Minibinder variants against a Clostridium carboxypeptidase regulatory-like domain protein

The target was a carboxypeptidase regulatory-like domain-containing protein from Clostridium, possibly a single domain of it. Its site lay mostly on β-strands rich in aromatic, aliphatic and lysine side chains.

Target sequence: MKNYNYKSYFKEVIIRGKVCYENGYPVQNAVVFLEAYFPYKNRSNQIKYHKKFCGYTTTDYNGEFYCFIYDIRYYYKIKVFNNKLNKFKNLSYRICLN

The 72-residue starting minibinder met this site with an N-terminal loop, two helices and a strand that paired with a target strand.

Starting sequence: SEGQFKNFKPQQRRDLRRFVRRRSELKERLRKSSDPKERARIQRQINRAADEVIDLLKKGGAVVIEIKIYVN

A model of the two together, with the target as the first chain:
């Protein structure tokens, strides 16, 4: 295993998420989008963000999903979509360093 | 397949399948390109396709949960 400085910007990070209805039952087959946002300054010296769509996945029978992140310089958004009829949802997640 | 996206309405499933196909096509073009300007253009096309399907899902009544994550 090659050790690297924690200051490295390129690091494999795994986000494990779980989506449940309010009553605790798993939300199966929800659609999960991952977006990365990295900053830049426009001509007016305002901080703006470039959005990059990173990918999608779905939740499994346990309501779980996994996202892989390799660039820790950005912040990310996770958007979980499900049908309106099942609108009470809880999203929990863990960040796993690799 | 017919089971994919089964929690969604028929039109939403069609929109999602179309997005998946379009993204797959764009990712293949991206894989073949080494020109930074072309790669940036293709990435913007992927972003737009994703934004479009997200808007369609919302208009069709899908519920969204959104979180912001800082890894660093």

All structures and binding outcomes here were predicted by computer, and none was measured.

1. Changing binder glutamate 66 to aspartate greatly reduced predicted binding. From the binder's strand, Glu66 had formed salt bridges with target Lys77 and Lys79, whereas the variant could not be placed reliably. Aspartate keeps the charge but is one carbon shorter, so reach probably mattered.

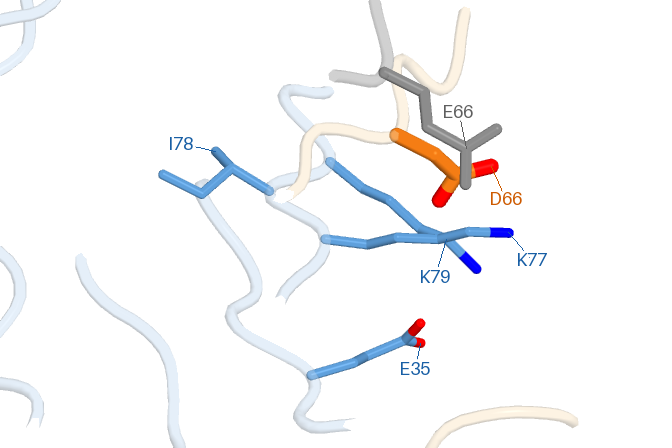
Glutamate 66 (gray) to aspartate (orange), overlaid on the earlier pose, with target Glu35, Lys77, Ile78 and Lys79 (blue). Here and below, any dashes link polar atoms that lie close in one sampled model; some don't hold up in repeat predictions, and the text doesn't count them.

2. With asparagine 7 to glutamine and alanine 50 to tryptophan, predicted binding was reduced. Loop residue Asn7 had hydrogen-bonded to target Gln28 and Asn82, and Ala50 in the second helix had touched target Phe53. The binder shifted pose, bringing Gln7 to target Tyr70 and Trp50 to target Tyr66 and Phe68. Crowding by tryptophan was plausible, but neither edit was tested alone.

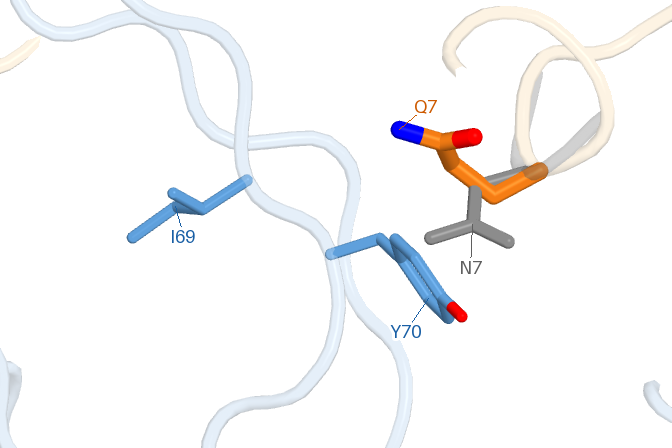
Asparagine 7 to glutamine near target Ile69 and Tyr70, with the old binder overlaid on the new pose.

3. Valine 63 to tyrosine improved predicted binding, and this design became the running best. The strand residue kept its backbone hydrogen bond to target Asn82 and exchanged contact with target Lys89 for Lys87 and Phe88. Binder Asn7 also reached target Lys84. Either rearrangement may have helped, without implying a need for an aromatic ring.

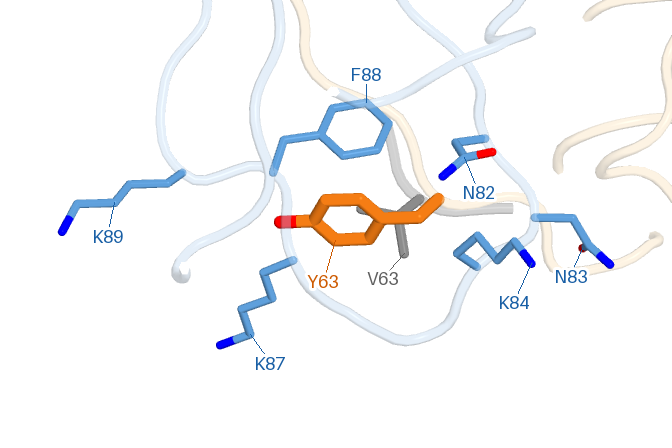
Valine 63 to tyrosine beside target Asn82, Lys87, Phe88 and Lys89.

4. After the edit of asparagine 47 to aspartate, predicted binding was sharply reduced. Asn47, in the second helix, had hydrogen-bonded to the backbone of target Lys51 and Phe53, and the variant had no dependable bound arrangement. Aspartate lacks the amide's hydrogen-bond donor, which likely made it a poor partner for backbone carbonyls.

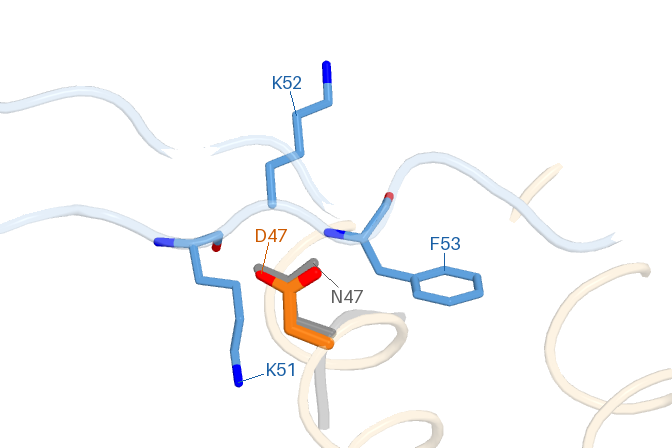
Asparagine 47 to aspartate, overlaid on the earlier pose, with target Lys51, Lys52 and Phe53.

5. Valine 53 to methionine greatly reduced predicted binding. Val53, also in the second helix, had only grazed target Phe33, yet the edit left the binder's placement uncertain. So light a contact did not explain the loss, though the longer side chain may have lacked room.

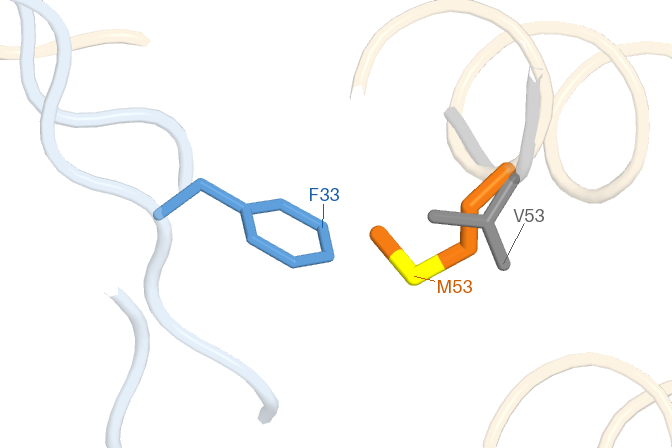
Valine 53 to methionine, overlaid on the earlier pose, with target Phe33.

6. Phenylalanine 8 to proline and glutamine 43 to arginine together left predicted binding much reduced. Loop residue Phe8 had nestled against target Val31, Phe81, Asn82 and Asn83, while Gln43 in the second helix lay against target Lys52. No trustworthy complex emerged. Losing the aromatic ring, constraining the loop or placing a positive charge beside lysine could each have contributed.

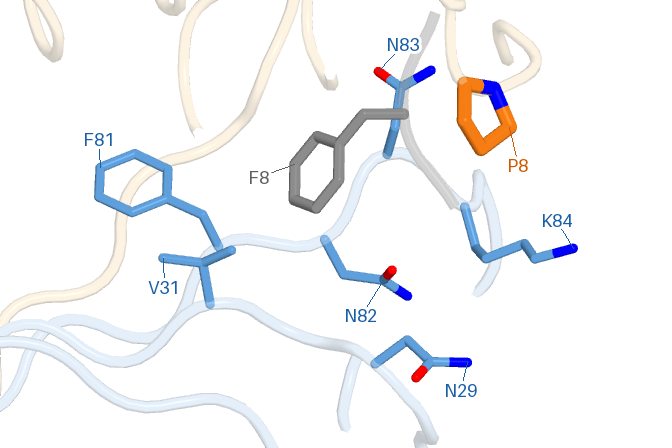
Phenylalanine 8 to proline, overlaid on the earlier pose, with target Val31, Phe81, Asn82 and Asn83.

7. With lysine 58 to phenylalanine, predicted binding was improved, and the edit was carried forward. Lys58, in the second helix, had rested against target Phe81, which the new ring only brushed. Binder Asn7 and Phe8 lost contact with target Lys84 and Asn83, respectively. The contacts did not account for the gain.

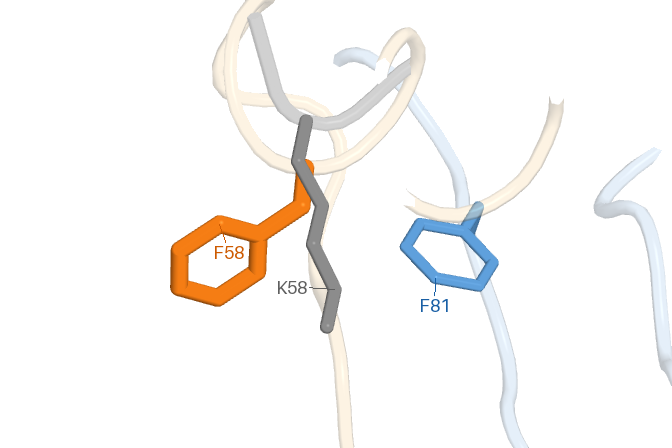
Lysine 58 to phenylalanine beside target Phe81.

8. Tyrosine 63 to threonine left predicted binding about unchanged. In the running best, Tyr63 now lay against target Phe81. Thr63 instead hydrogen-bonded to the target's Asn82 backbone and Tyr93, while binder Val53 lost touch with target Phe33. These changes may have balanced, and the running best kept tyrosine.

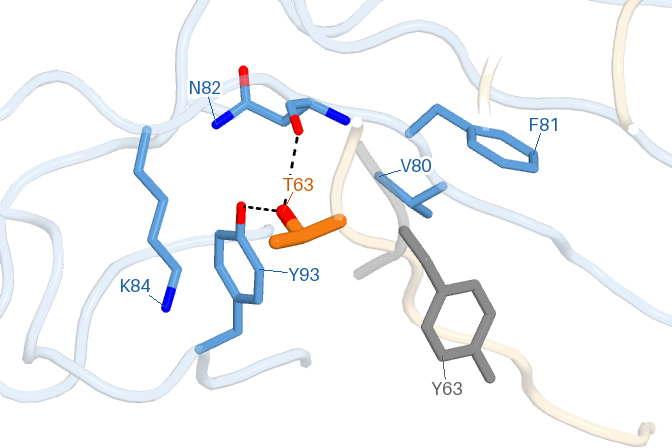
Tyrosine 63 to threonine among target Phe81, Asn82 and Tyr93.

9. Combining isoleucine 54 to methionine with tyrosine 63 to threonine improved predicted binding, and both edits entered the running best. In the second helix, Met54 kept isoleucine's contacts with target Phe33 and Phe81 and added target Phe53. Thr63 bonded as in the previous design, binder Ala62 gained a hydrogen bond to target Asn83, and binder Asn7 met target Asn29. Since threonine alone had been neutral, the gain pointed to methionine, at least alongside Thr63. Its long, flexible chain probably fitted the aromatic cluster better.

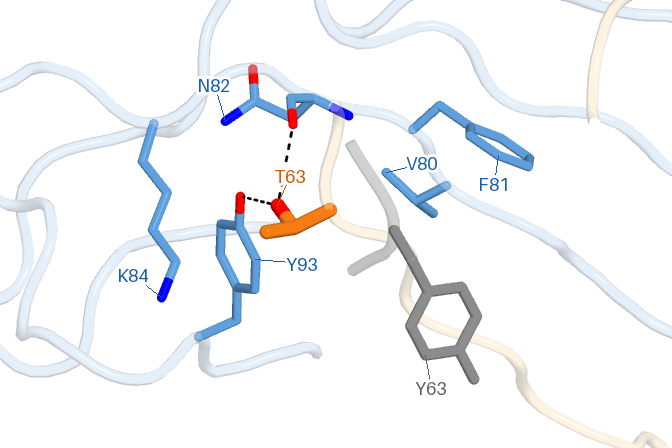
Tyrosine 63 to threonine with target Val80, Phe81, Asn82, Lys84 and Tyr93.

10. For valine 71 to phenylalanine, predicted binding was essentially unchanged, and the edit was not kept. Near the binder's C-terminus, the ring retained valine's contacts with target Ile69, Ile72 and Tyr76 and added target Val13. This hydrophobic patch seemed to accept extra bulk without rewarding it.

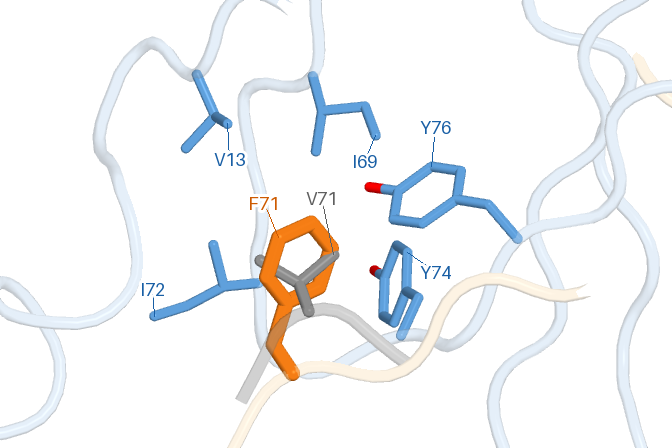
Valine 71 to phenylalanine among target Val13, Ile69, Ile72 and Tyr76.

11. Isoleucine 65 to leucine made no appreciable difference to predicted binding and was set aside. The strand's backbone bond to target Val80 survived, as did contact with target Tyr93, while the side chain moved from Val80 to target Arg94 and Ile95. Backbone pairing may have mattered more here than side-chain shape.

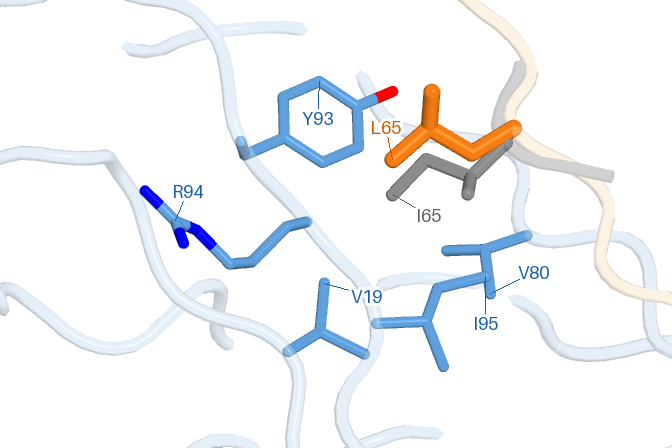
Isoleucine 65 to leucine near target Val80, Tyr93, Arg94 and Ile95.

12. Glutamine 12 to tyrosine, together with methionine 54 to leucine, strongly reduced predicted binding. Gln12 in the first helix had hydrogen-bonded to target Asn83, which tyrosine scarcely reached. Leu54 held target Phe33 and Phe81 but missed Phe53. Binder Phe8 and Leu57 also lost target Phe81 and Phe33, respectively. Both the missing bond and looser aromatic packing were possible causes, and the edits could not be separated.

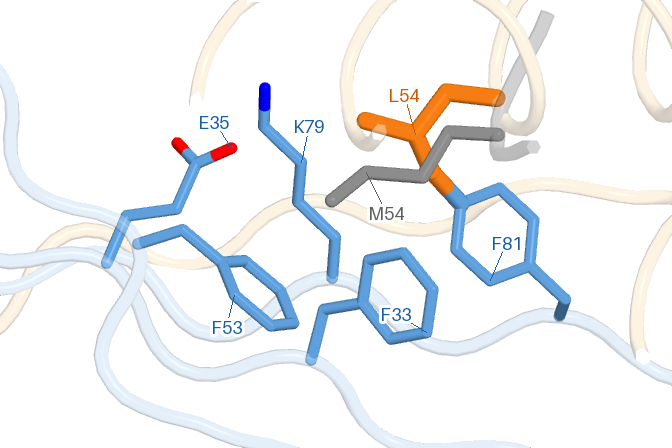
Methionine 54 to leucine among target Phe33, Phe53 and Phe81.

13. With lysine 68 to proline, predicted binding stayed about level, so the running best stood. Lys68 had leaned on target Tyr75, whereas Pro68 only skimmed target Tyr76 and Lys77. Proline often disrupts strands, but new contacts from binder Ile67 to target Ile78 and binder Ile69 to target Tyr76 may have compensated.

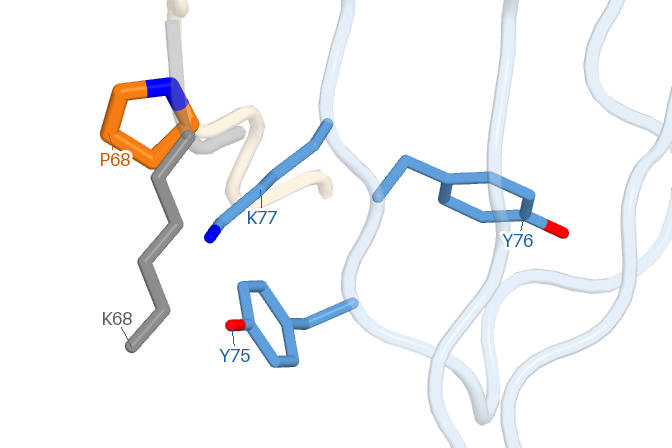
Lysine 68 to proline beside target Tyr75, Tyr76 and Lys77.

14. Glutamate 2 to aspartate and arginine 23 to lysine left predicted binding effectively unchanged, and neither was retained. Binder position 2 had no lasting target contact in either form. In the first helix, Lys23 kept arginine's contact with target Phe53, lost its hydrogen bond to the target's Cys54 backbone and met target Tyr56, perhaps an even trade.

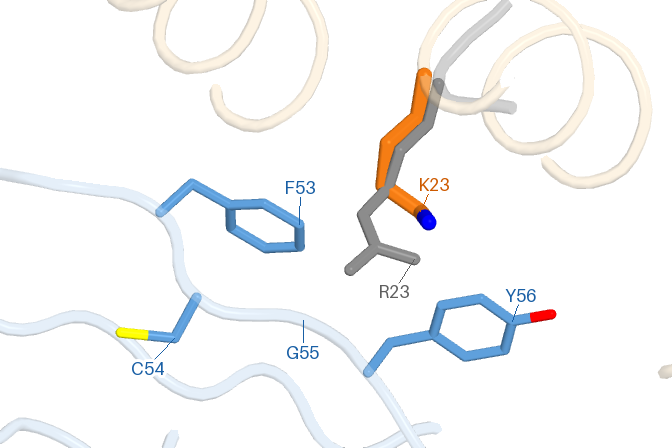
Arginine 23 to lysine near target Phe53, Cys54 and Tyr56.

15. The edit of lysine 9 to isoleucine gave much the same predicted binding and was not carried forward. Both loop side chains made only glancing contact with target Asn83, suggesting that charge and hydrophobicity counted for little at this edge.

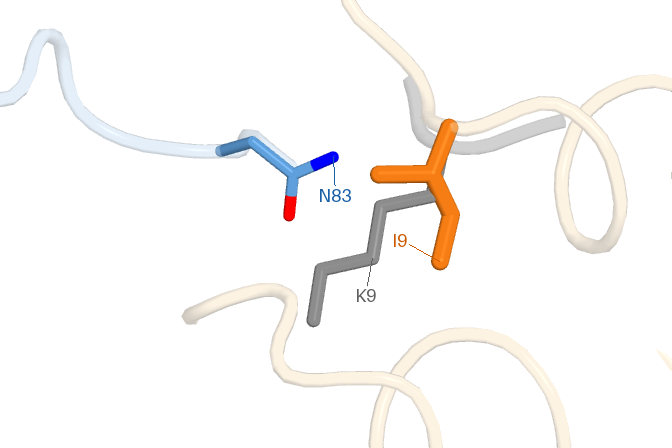
Lysine 9 to isoleucine beside target Asn83.

16. After isoleucine 65 to lysine, predicted binding was about unchanged, and isoleucine stayed. Lys65 preserved the backbone bond to target Val80 and contact with target Tyr93. Its side chain left Val80, touched target Ile95 and hydrogen-bonded to target Ser92. As with leucine, intact strand pairing may have explained the tolerance.

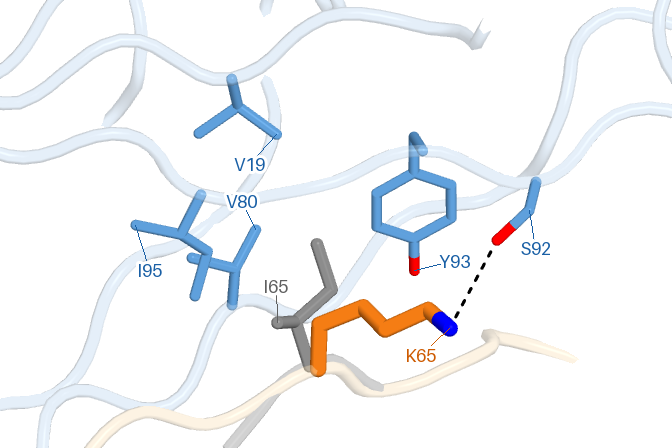
Isoleucine 65 to lysine among target Val80, Ser92, Tyr93 and Ile95.

17. Changing binder isoleucine 69 to tyrosine left predicted binding similar to that of the running best, which was retained. The strand residue kept its backbone bond to target Tyr76 and its contacts with target Ile15 and Leu97. It exchanged target Ile78 for target Ile69, which binder Val71 no longer reached, so the ring appeared mainly to redistribute hydrophobic contact.

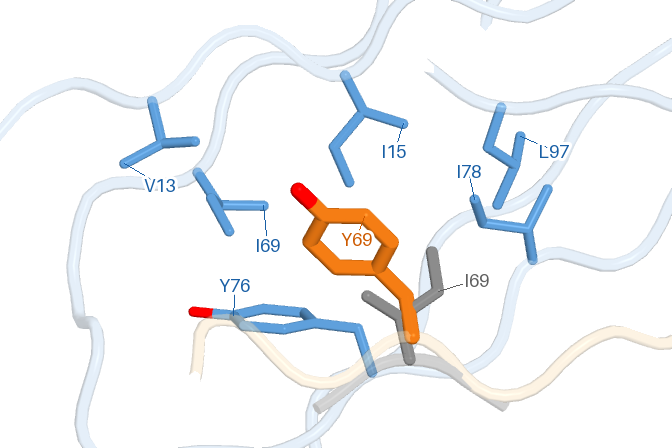
Binder isoleucine 69 to tyrosine among target Ile15, Ile69, Tyr76, Ile78 and Leu97.

The best overall was design 9, with predicted binding greatly improved over the start. It carried isoleucine 54 to methionine, lysine 58 to phenylalanine and valine 63 to threonine, the last by way of tyrosine.

Final sequence: SEGQFKNFKPQQRRDLRRFVRRRSELKERLRKSSDPKERARIQRQINRAADEVMDLLFKGGATVIEIKIYVN

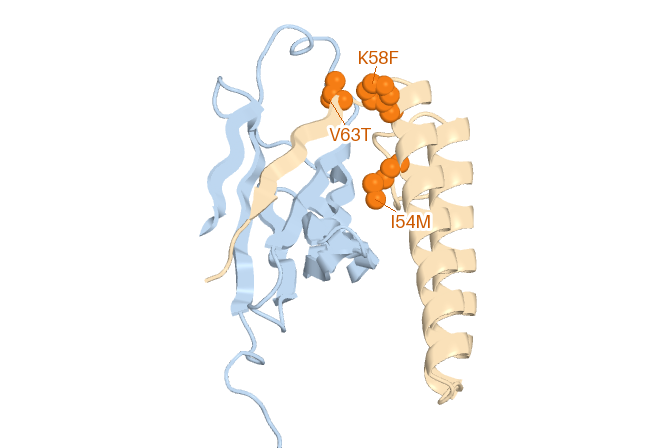
The final complex, with the target pale blue, the binder pale orange and side chains that differ from the start as orange spheres.

The predictions favored a binder that covered target Phe33, Phe53 and Phe81 with hydrophobic side chains, through binder Phe8, Phe19, Leu57 and a flexible Met54. They also favored Phe58 over lysine, for unclear reasons, and tyrosine or threonine at binder position 63. The preferred polar groups were an amide at binder position 47, facing target backbone, and a long acidic side chain at 66, facing target Lys77 and Lys79. The binder's strand paired with the target through positions 63, 65, 67 and 69, while binder positions 2, 9, 23, 65, 68, 69 and 71 tolerated the replacements tried.

The predictions argued against aspartate at binder position 47 or 66 and methionine at 53. They also disfavored Gln7 with Trp50, Pro8 with Arg43, and Tyr12 with Leu54 in the binder, though these were assessed only as pairs.